# Editing a minibinder against a HIT family protein

The target was a HIT family protein from Bacillota.

Target sequence: MEKGCVFCQIANHMAPAQIIYEDEEVVCFLDHDPINVGHVLIVPVKHYLDVDELPESTACAMMRLSARVAGVVKAIFHPDGYSIMQDGGVFNDIGHYHMHVFPRYVGDGFHWAYRDDVLEYSASDTAAQIRSALKGYENAPKM

Starting binder sequence: REFSSAVNEIALALAKALADERGLNSSEEEVEDAEDGRRYLRYSFYEPDGKLRARLYFELPPR

Predicted complex (target, then binder):
């Protein structure tokens, strides 16, 4: 447990949240600032910072729960779609890894924003860089 | 309807999925969150050997 982390406190019942589901690895609770009604957060009980730090069992538990919650959200709210997302690095302002799951509607104002200058890149060079880095990563010792 | 109603519907759907799993035992307990005073009906699901499998929370109206 990390002191000062609100998600650690929620997972350990030391801060208020509308918890929906919990098990040994993950907890699901309502987002306080929802994009749309039904927006939840799924977080690991242990304090991991980013997606590449998750143990395989935790990553699987999170993905399984997120898929089930997405199905439930579809059945309850009858949305046009849904989103599952996470931010890393400086864009994770909490510092505890978390997954968003929320229903989506045409015109709900949530969308990708694009930059004009990205079109001036080499897709083939980018793909080659990523393939090369992934091959090295596959050979690295696991933590 | 109410935001808490949506939460309880999500919890109900997840509870049905757990109830369909093989061999889980369940128990029911009213609990109060010490931090905000909200009241919940808590369902705990156990493996046959007594290991906790999962908990689900349904918010109750205020007293």
């Amino acid at each position: 447990m990390e002191k000062g982390c609100v998600f650690c406190q929620i997972a350990n019942h030391m801060a208020p949240a509308q918890i929906i589901y919990e098990d040994e690895e993950v907890v699901c609770f309502l987002d306080h600032d929802p994009i749309n009604v039904g927006h939840v957060l799924i977080v690991p009980v242990k304090h991991y910072l980013d997606v590449d730090e998750l143990p395989e069992s935790t990553a699987c538990a999170m993905m399984r729960l997120s898929a089930r919650v997405a199905g439930v959200v579809k059945a309850i709210f009858h949305p046009d779609g849904y989103s599952i997302m996470q931010d890393g690095g400086v864009f994770n302002d909490i510092g505890h890894y978390h997954m968003h799951v929320f229903p989506r509607y045409v015109g709900d104002g949530f969308h990708w924003a694009y930059r004009d200058d990205v079109l001036e890149y080499s897709a083939s060079d980018t793909a080659a860089q990523i393939r090369s880095a992934l091959k090295g990563y596959e050979n690295a010792p696991k933590m | 309807r109410e935001f808490s109603s949506a939460v309880n519907e999500i919890a109900l759907a997840l509870a049905k999925a757990l109830a369909d799993e093989r061999g889980l035992n369940s128990s029911e307990e009213e609990v109060e969150d010490a931090e905000d005073g909200r009241r919940y009906l808590r369902y705990s699901f156990y493996e046959p050997d007594g290991k906790l499998r999962a908990r689900l929370y349904f918010e109750l109206p205020p007293r």

All structures and binding outcomes described here were computed predictions, not experimental measurements.

## Candidate 1: A54S

A54, on the binder's third strand, rested against the target's Y21, and serine added a hydroxyl to it. The modeled complex suggested that A54S left binding about the same as in the parent, the best design so far, and the edit was not kept.

S54 still lay against Y21. Elsewhere, binder L18 reached Y21 and binder V7 lost the target's I20. Serine was probably close enough to alanine in size to fit the same space.

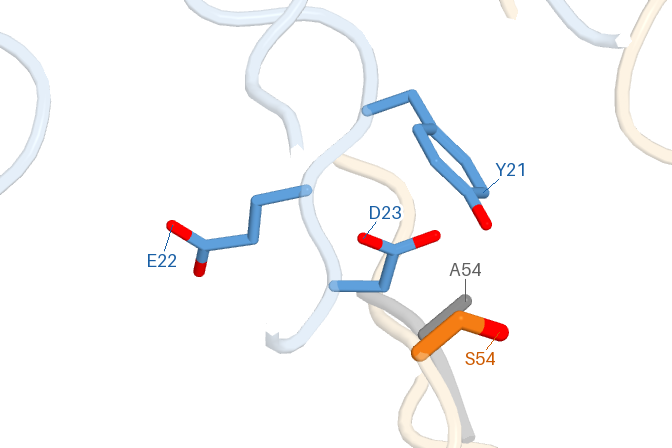
A54S beside target Y21, E22 and D23, with the old side chain in gray, the new one in orange and target residues in blue. In every panel, a dashed line is a polar contact in that particular model; the discussion ignores those that don't recur across predictions.

## Candidate 2: K51A

K51, in a binder loop, formed a salt bridge with the target's E24. Carrying K51A, the binder was predicted to attach about as firmly as before, so the parent stayed.

A51 had no lasting contact with the target, and binder F3 came away from target L30. The salt bridge seemed to be worth little, as is common where water competes for both charges.

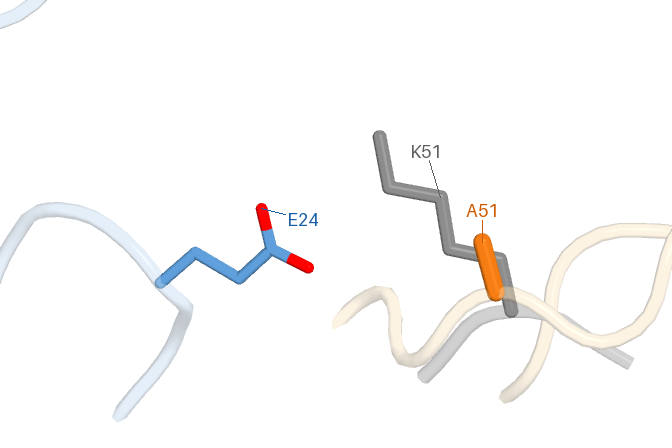
K51A with target E24.

## Candidate 3: R22E

The binder's R22 sat in a loop and made no steady contact with the target; glutamate reversed its charge. In the R22E variant, predicted recognition of the target improved, and this became the parent.

The new glutamate made no steady contact either, although binder L14 traded the target's R68 for Y21. The contacts did not really explain the gain. A more negative loop might have suited the positive R68 at long range.

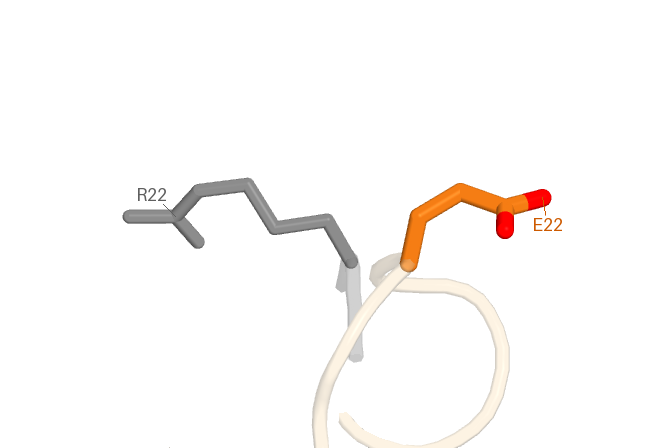
R22E, with no target residue near enough to be drawn.

## Candidate 4: F3Q

Next came F3Q, near the start of the binder's first helix, where the phenylalanine had no stable target contact in this parent. Predicted binding was diminished by the edit, and it was set aside.

The variant could not be placed on the target with confidence, so there were no new contacts to read, and the cause remained unclear.

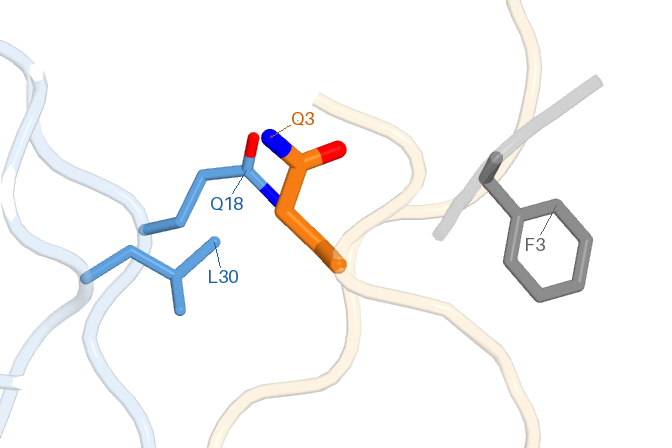
F3Q superposed on the parent's pose, with target Q18 and L30.

## Candidate 5: A54G

A54G removed the methyl group that the binder's third strand pressed against target Y21. Between variant and parent, the advantage in predicted binding went to the parent, by a wide margin.

No reliable pose emerged. Glycine both gives up side-chain packing and makes a strand more flexible, and either could explain why it failed where serine had been tolerated.

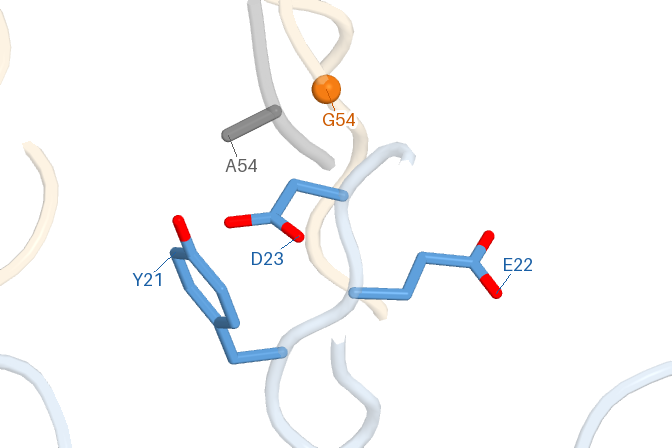
A54G superposed on the parent's pose, with target Y21, E22 and D23.

## Candidate 6: R53Q

On the same binder strand, R53 only grazed the target's D23. R53Q, which shortened the side chain and removed its charge, worsened predicted binding severely and was dropped.

The variant's position on the target was uncertain. So faint a contact hardly accounted for the loss; the arginine may have offered a broader attraction to the acidic target stretch from E22 to E24, or supported the binder's own fold.

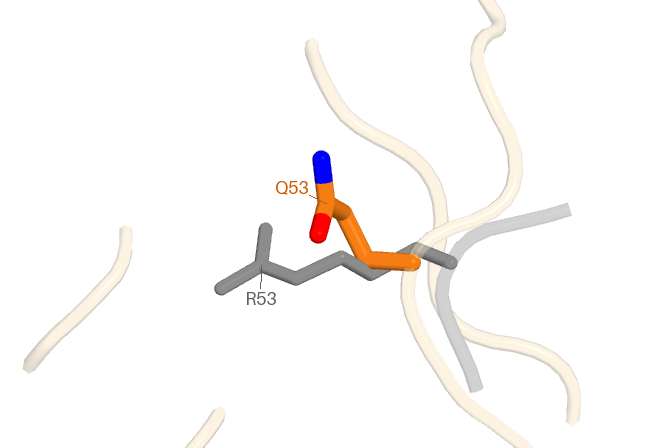
R53Q, with no target residue near enough to be drawn.

## Candidate 7: A6V

A6, on the binder's first helix, lay against the target's F77, and valine enlarged it. The modeled complex suggested that A6V tightened binding, and it joined R22E in the parent.

V6 kept the same partner. Its additional methyl groups probably filled the space beside the aromatic ring more completely, burying more nonpolar surface.

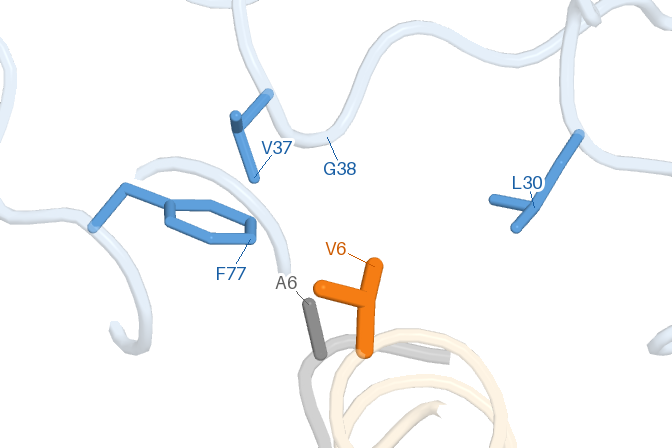
A6V with target L30, V37, G38 and F77.

## Candidate 8: L56V

L56, on the binder's third strand, leaned on target Y21. With the shorter side chain of L56V, the binder was expected to attach more firmly, and the edit was carried forward.

V56 only brushed the target's I20 and Y21, but binder L18 now settled against Y21 and binder R53 hydrogen-bonded to it. Trimming the leucine may have let these neighbors close around the tyrosine. Valine, being β-branched, also tends to suit strands.

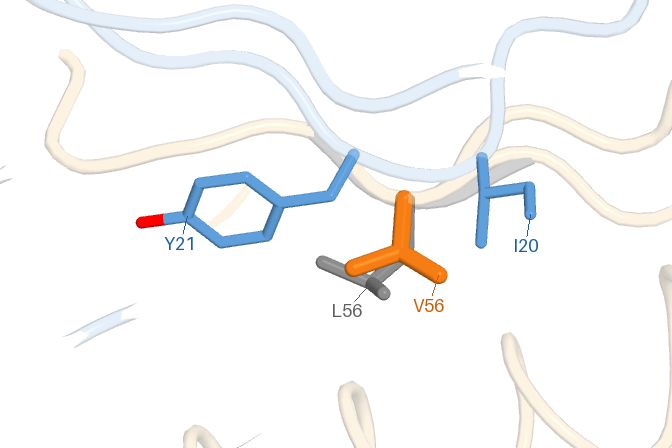
L56V with target I20 and Y21.

## Candidate 9: V7M

V7, on the binder's first helix, contacted the target's Q18 and L30. In the V7M variant, computed recognition of the target was poorer than in the parent, and valine stayed.

The binder took a different pose, with M7 against target L30 and P34. The longer methionine probably could not fit where valine had without displacing the helix.

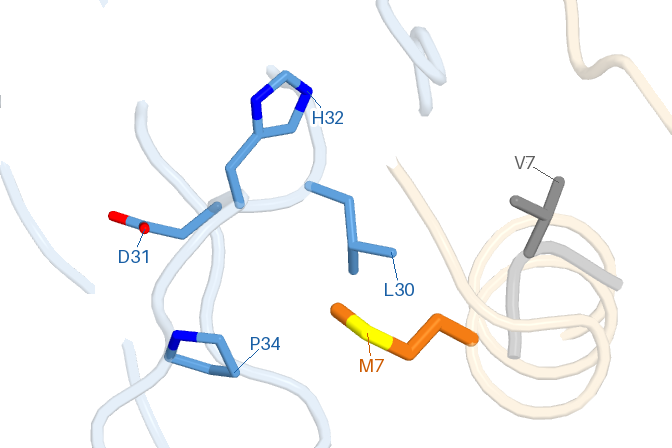
V7M with target L30, D31, H32 and P34, the parent superposed on the variant's pose.

## Candidate 10: E21K

E21K reversed the charge of a binder loop residue that lay just within reach of the target's R68. Modeled binding was greatly diminished by it, and the parent was retained.

There was no trustworthy pose to inspect. The likeliest reading was that lysine turned an attraction to R68 into a repulsion, since charges can interact without close packing.

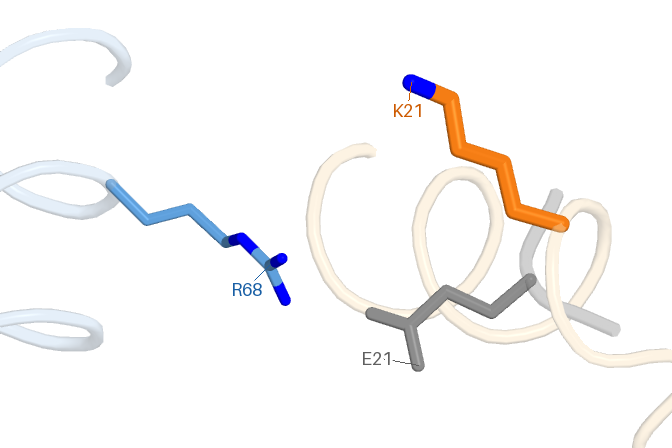
E21K superposed on the parent's pose, with target R68.

## Candidate 11: A54L

A54L put a much larger hydrophobic side chain where the binder's alanine met target Y21. On predicted binding, the comparison strongly favored the parent, which stayed.

The variant found no convincing placement. With serine tolerated and both glycine and leucine costly, the position appeared to need a small side chain. Leucine probably crowded Y21 and held the strand away from the target.

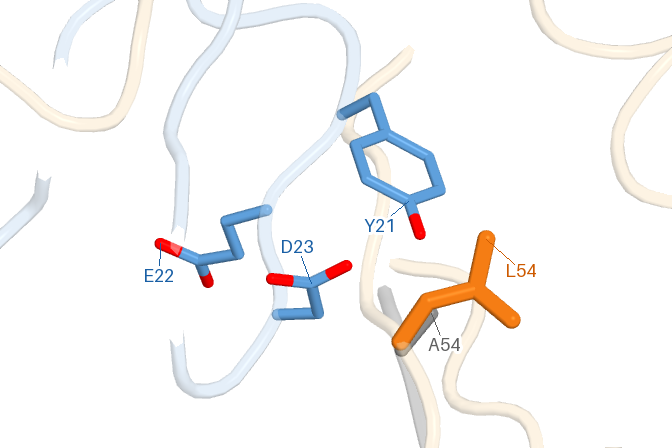
A54L superposed on the parent's pose, with target Y21, E22 and D23.

## Candidate 12: A11Y

A11, on the binder's first helix, made only glancing contact with target I20. A11Y, which introduced a bulky aromatic ring, made computed binding much worse and was rejected.

The complex could not be modeled with confidence. The alanine's light contact had apparently not meant spare room, and tyrosine probably wedged the helix off the target surface.

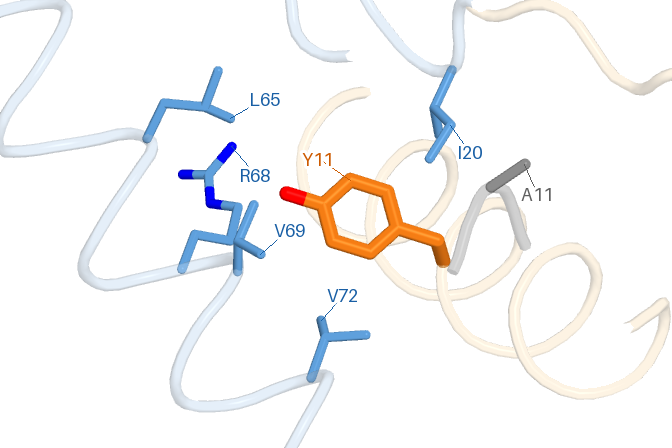
A11Y superposed on the parent's pose, with target I20, L65, R68, V69 and V72.

## Candidate 13: R55K

R55, on the binder's third strand, lay against the target's E22 and shared a backbone hydrogen bond with it. The modeled complex suggested that R55K made little difference to binding, and it was not adopted.

K55 preserved both interactions, as seemed reasonable for another long, positive side chain on the same backbone. Binder L18 and R53 lost their contacts with target Y21 at no evident cost, which cautioned against crediting those contacts alone for the gain from L56V.

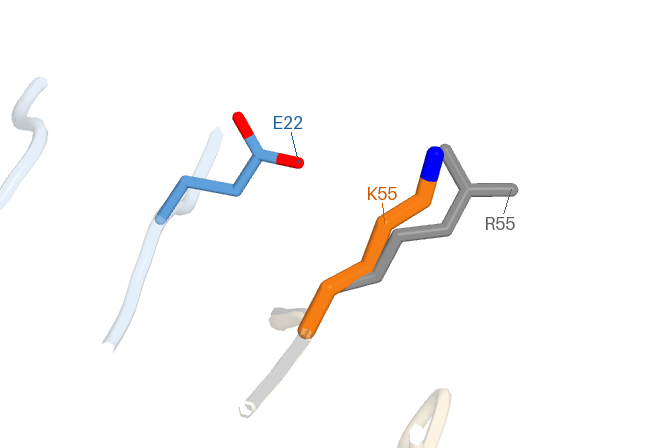
R55K with target E22.

## Candidate 14: A54G

A54G was tried on a parent that now included A6V and L56V, with the binder's alanine still against target Y21. Carrying the glycine, the binder was predicted to attach far less firmly, and alanine was kept.

The pose changed, leaving G54 in marginal contact with the target's I19 and E22. Losses in both backgrounds supported the idea that a small side chain here helped seat the strand.

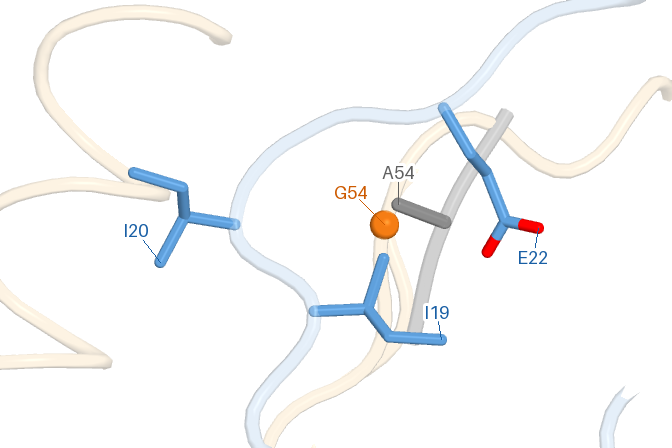
A54G with target I19, I20 and E22, the parent superposed on the variant's pose.

## Candidate 15: E59S

E59, farther along the binder's third strand, hydrogen-bonded to target Q18. In the E59S variant, predicted recognition was about equal to that of the parent, which remained in place.

The shorter serine scarcely reached Q18. The hydrogen bond evidently contributed little, perhaps because water could replace it.

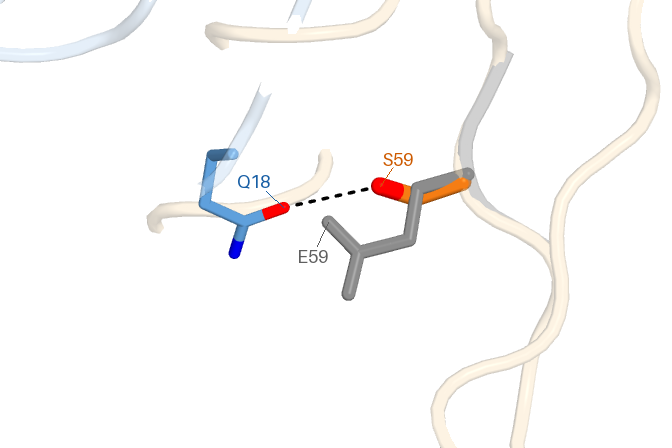
E59S with target Q18.

## Candidate 16: F3Q

F3Q was examined on the current parent, in which the binder's F3 just skimmed target Q18. Predicted binding was enhanced by it, and the variant became the parent.

Q3 nestled against the target's L30 and P34 and hydrogen-bonded to the backbone of D31, G38 and H39. Binder V6 gained target V37, while binder V7 lost Q18. An amide can both donate and accept hydrogen bonds, which likely suited this loop backbone better than a phenyl ring did. The same edit had hurt before A6V and L56V were present, so one or both presumably made this fit possible, though no candidate separated them.

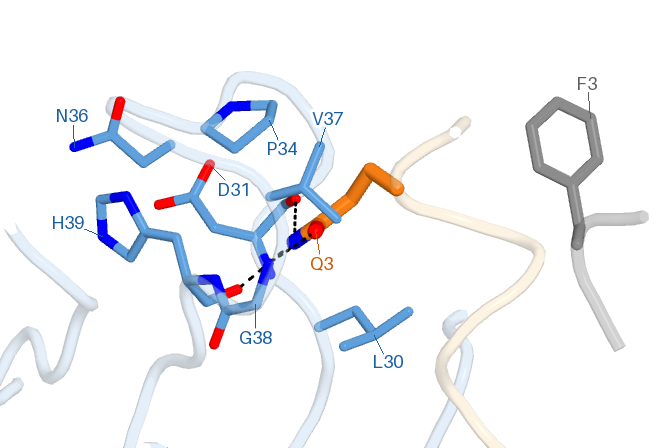
F3Q with target L30, D31, P34, V37, G38 and H39, the parent superposed on the variant's pose.

## Candidate 17: R53Q

R53Q was applied to a parent in which the binder's arginine hydrogen-bonded to target Y21. The advantage in modeled binding lay heavily with the parent, and the edit was discarded.

Q53 made only a faint contact with target D23, and binder V7 regained Q18. The lost hydrogen bond was unlikely to be the whole cause: R53Q had also failed before that bond existed, and R55K had lost it harmlessly. Loss of positive charge near the target's acidic stretch would fit both R53Q results.

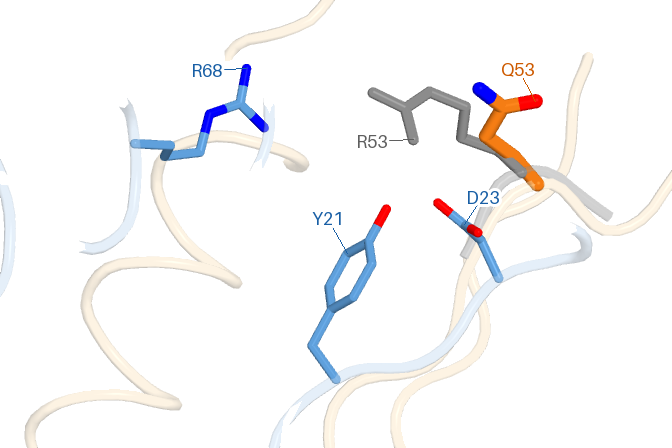
R53Q with target Y21, D23 and R68.

## The final design and what the target wanted

The best design was candidate 16, carrying F3Q, A6V, R22E and L56V. It was predicted to bind far better than the start, and its interface was modeled with confidence.

Final binder sequence: REQSSVVNEIALALAKALADEEGLNSSEEEVEDAEDGRRYLRYSFYEPDGKLRARVYFELPPR

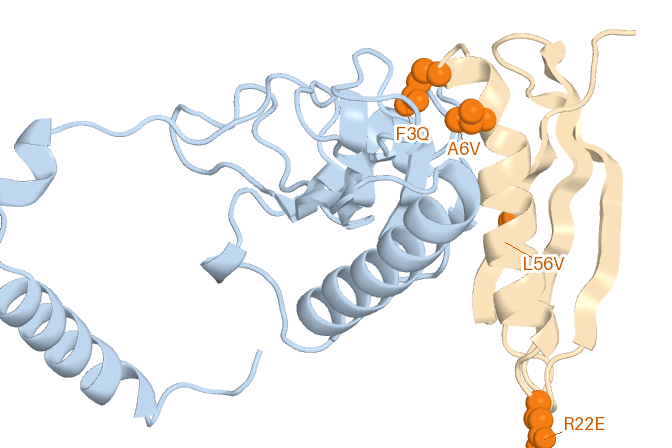
The whole final complex, with the target in pale blue, the binder in pale orange and the side chains that differ from the start as orange spheres.

The predictions favored a helix laid over the target's hydrophobic I20, L30, V37, V72 and F77, which binder V6, V7, I10 and A13 covered. Compact nonpolar side chains did best where tested: valine at 6 and 7, and alanine at 11. Glutamine at 3 added hydrogen bonds to the target's loop backbone, but helped only in the parent carrying A6V and L56V.

Alongside the helix, the binder's third strand paired with the target's strand, through the backbones of binder R55 with target E22 and binder Y57 with target I20. Around target Y21, the predictions favored arginine at 53, alanine or serine at 54, and valine over leucine at 56. In the binder loop near target R68, they preferred glutamate to a positive residue at 21 and 22. The polar contacts of binder K51 and E59 were each dispensable, and lysine served as well as arginine at 55.

The changes to avoid, on these predictions, were added bulk at binder positions 7, 11 and 54, glycine at 54, lysine at 21, and glutamine in place of the arginine at 53.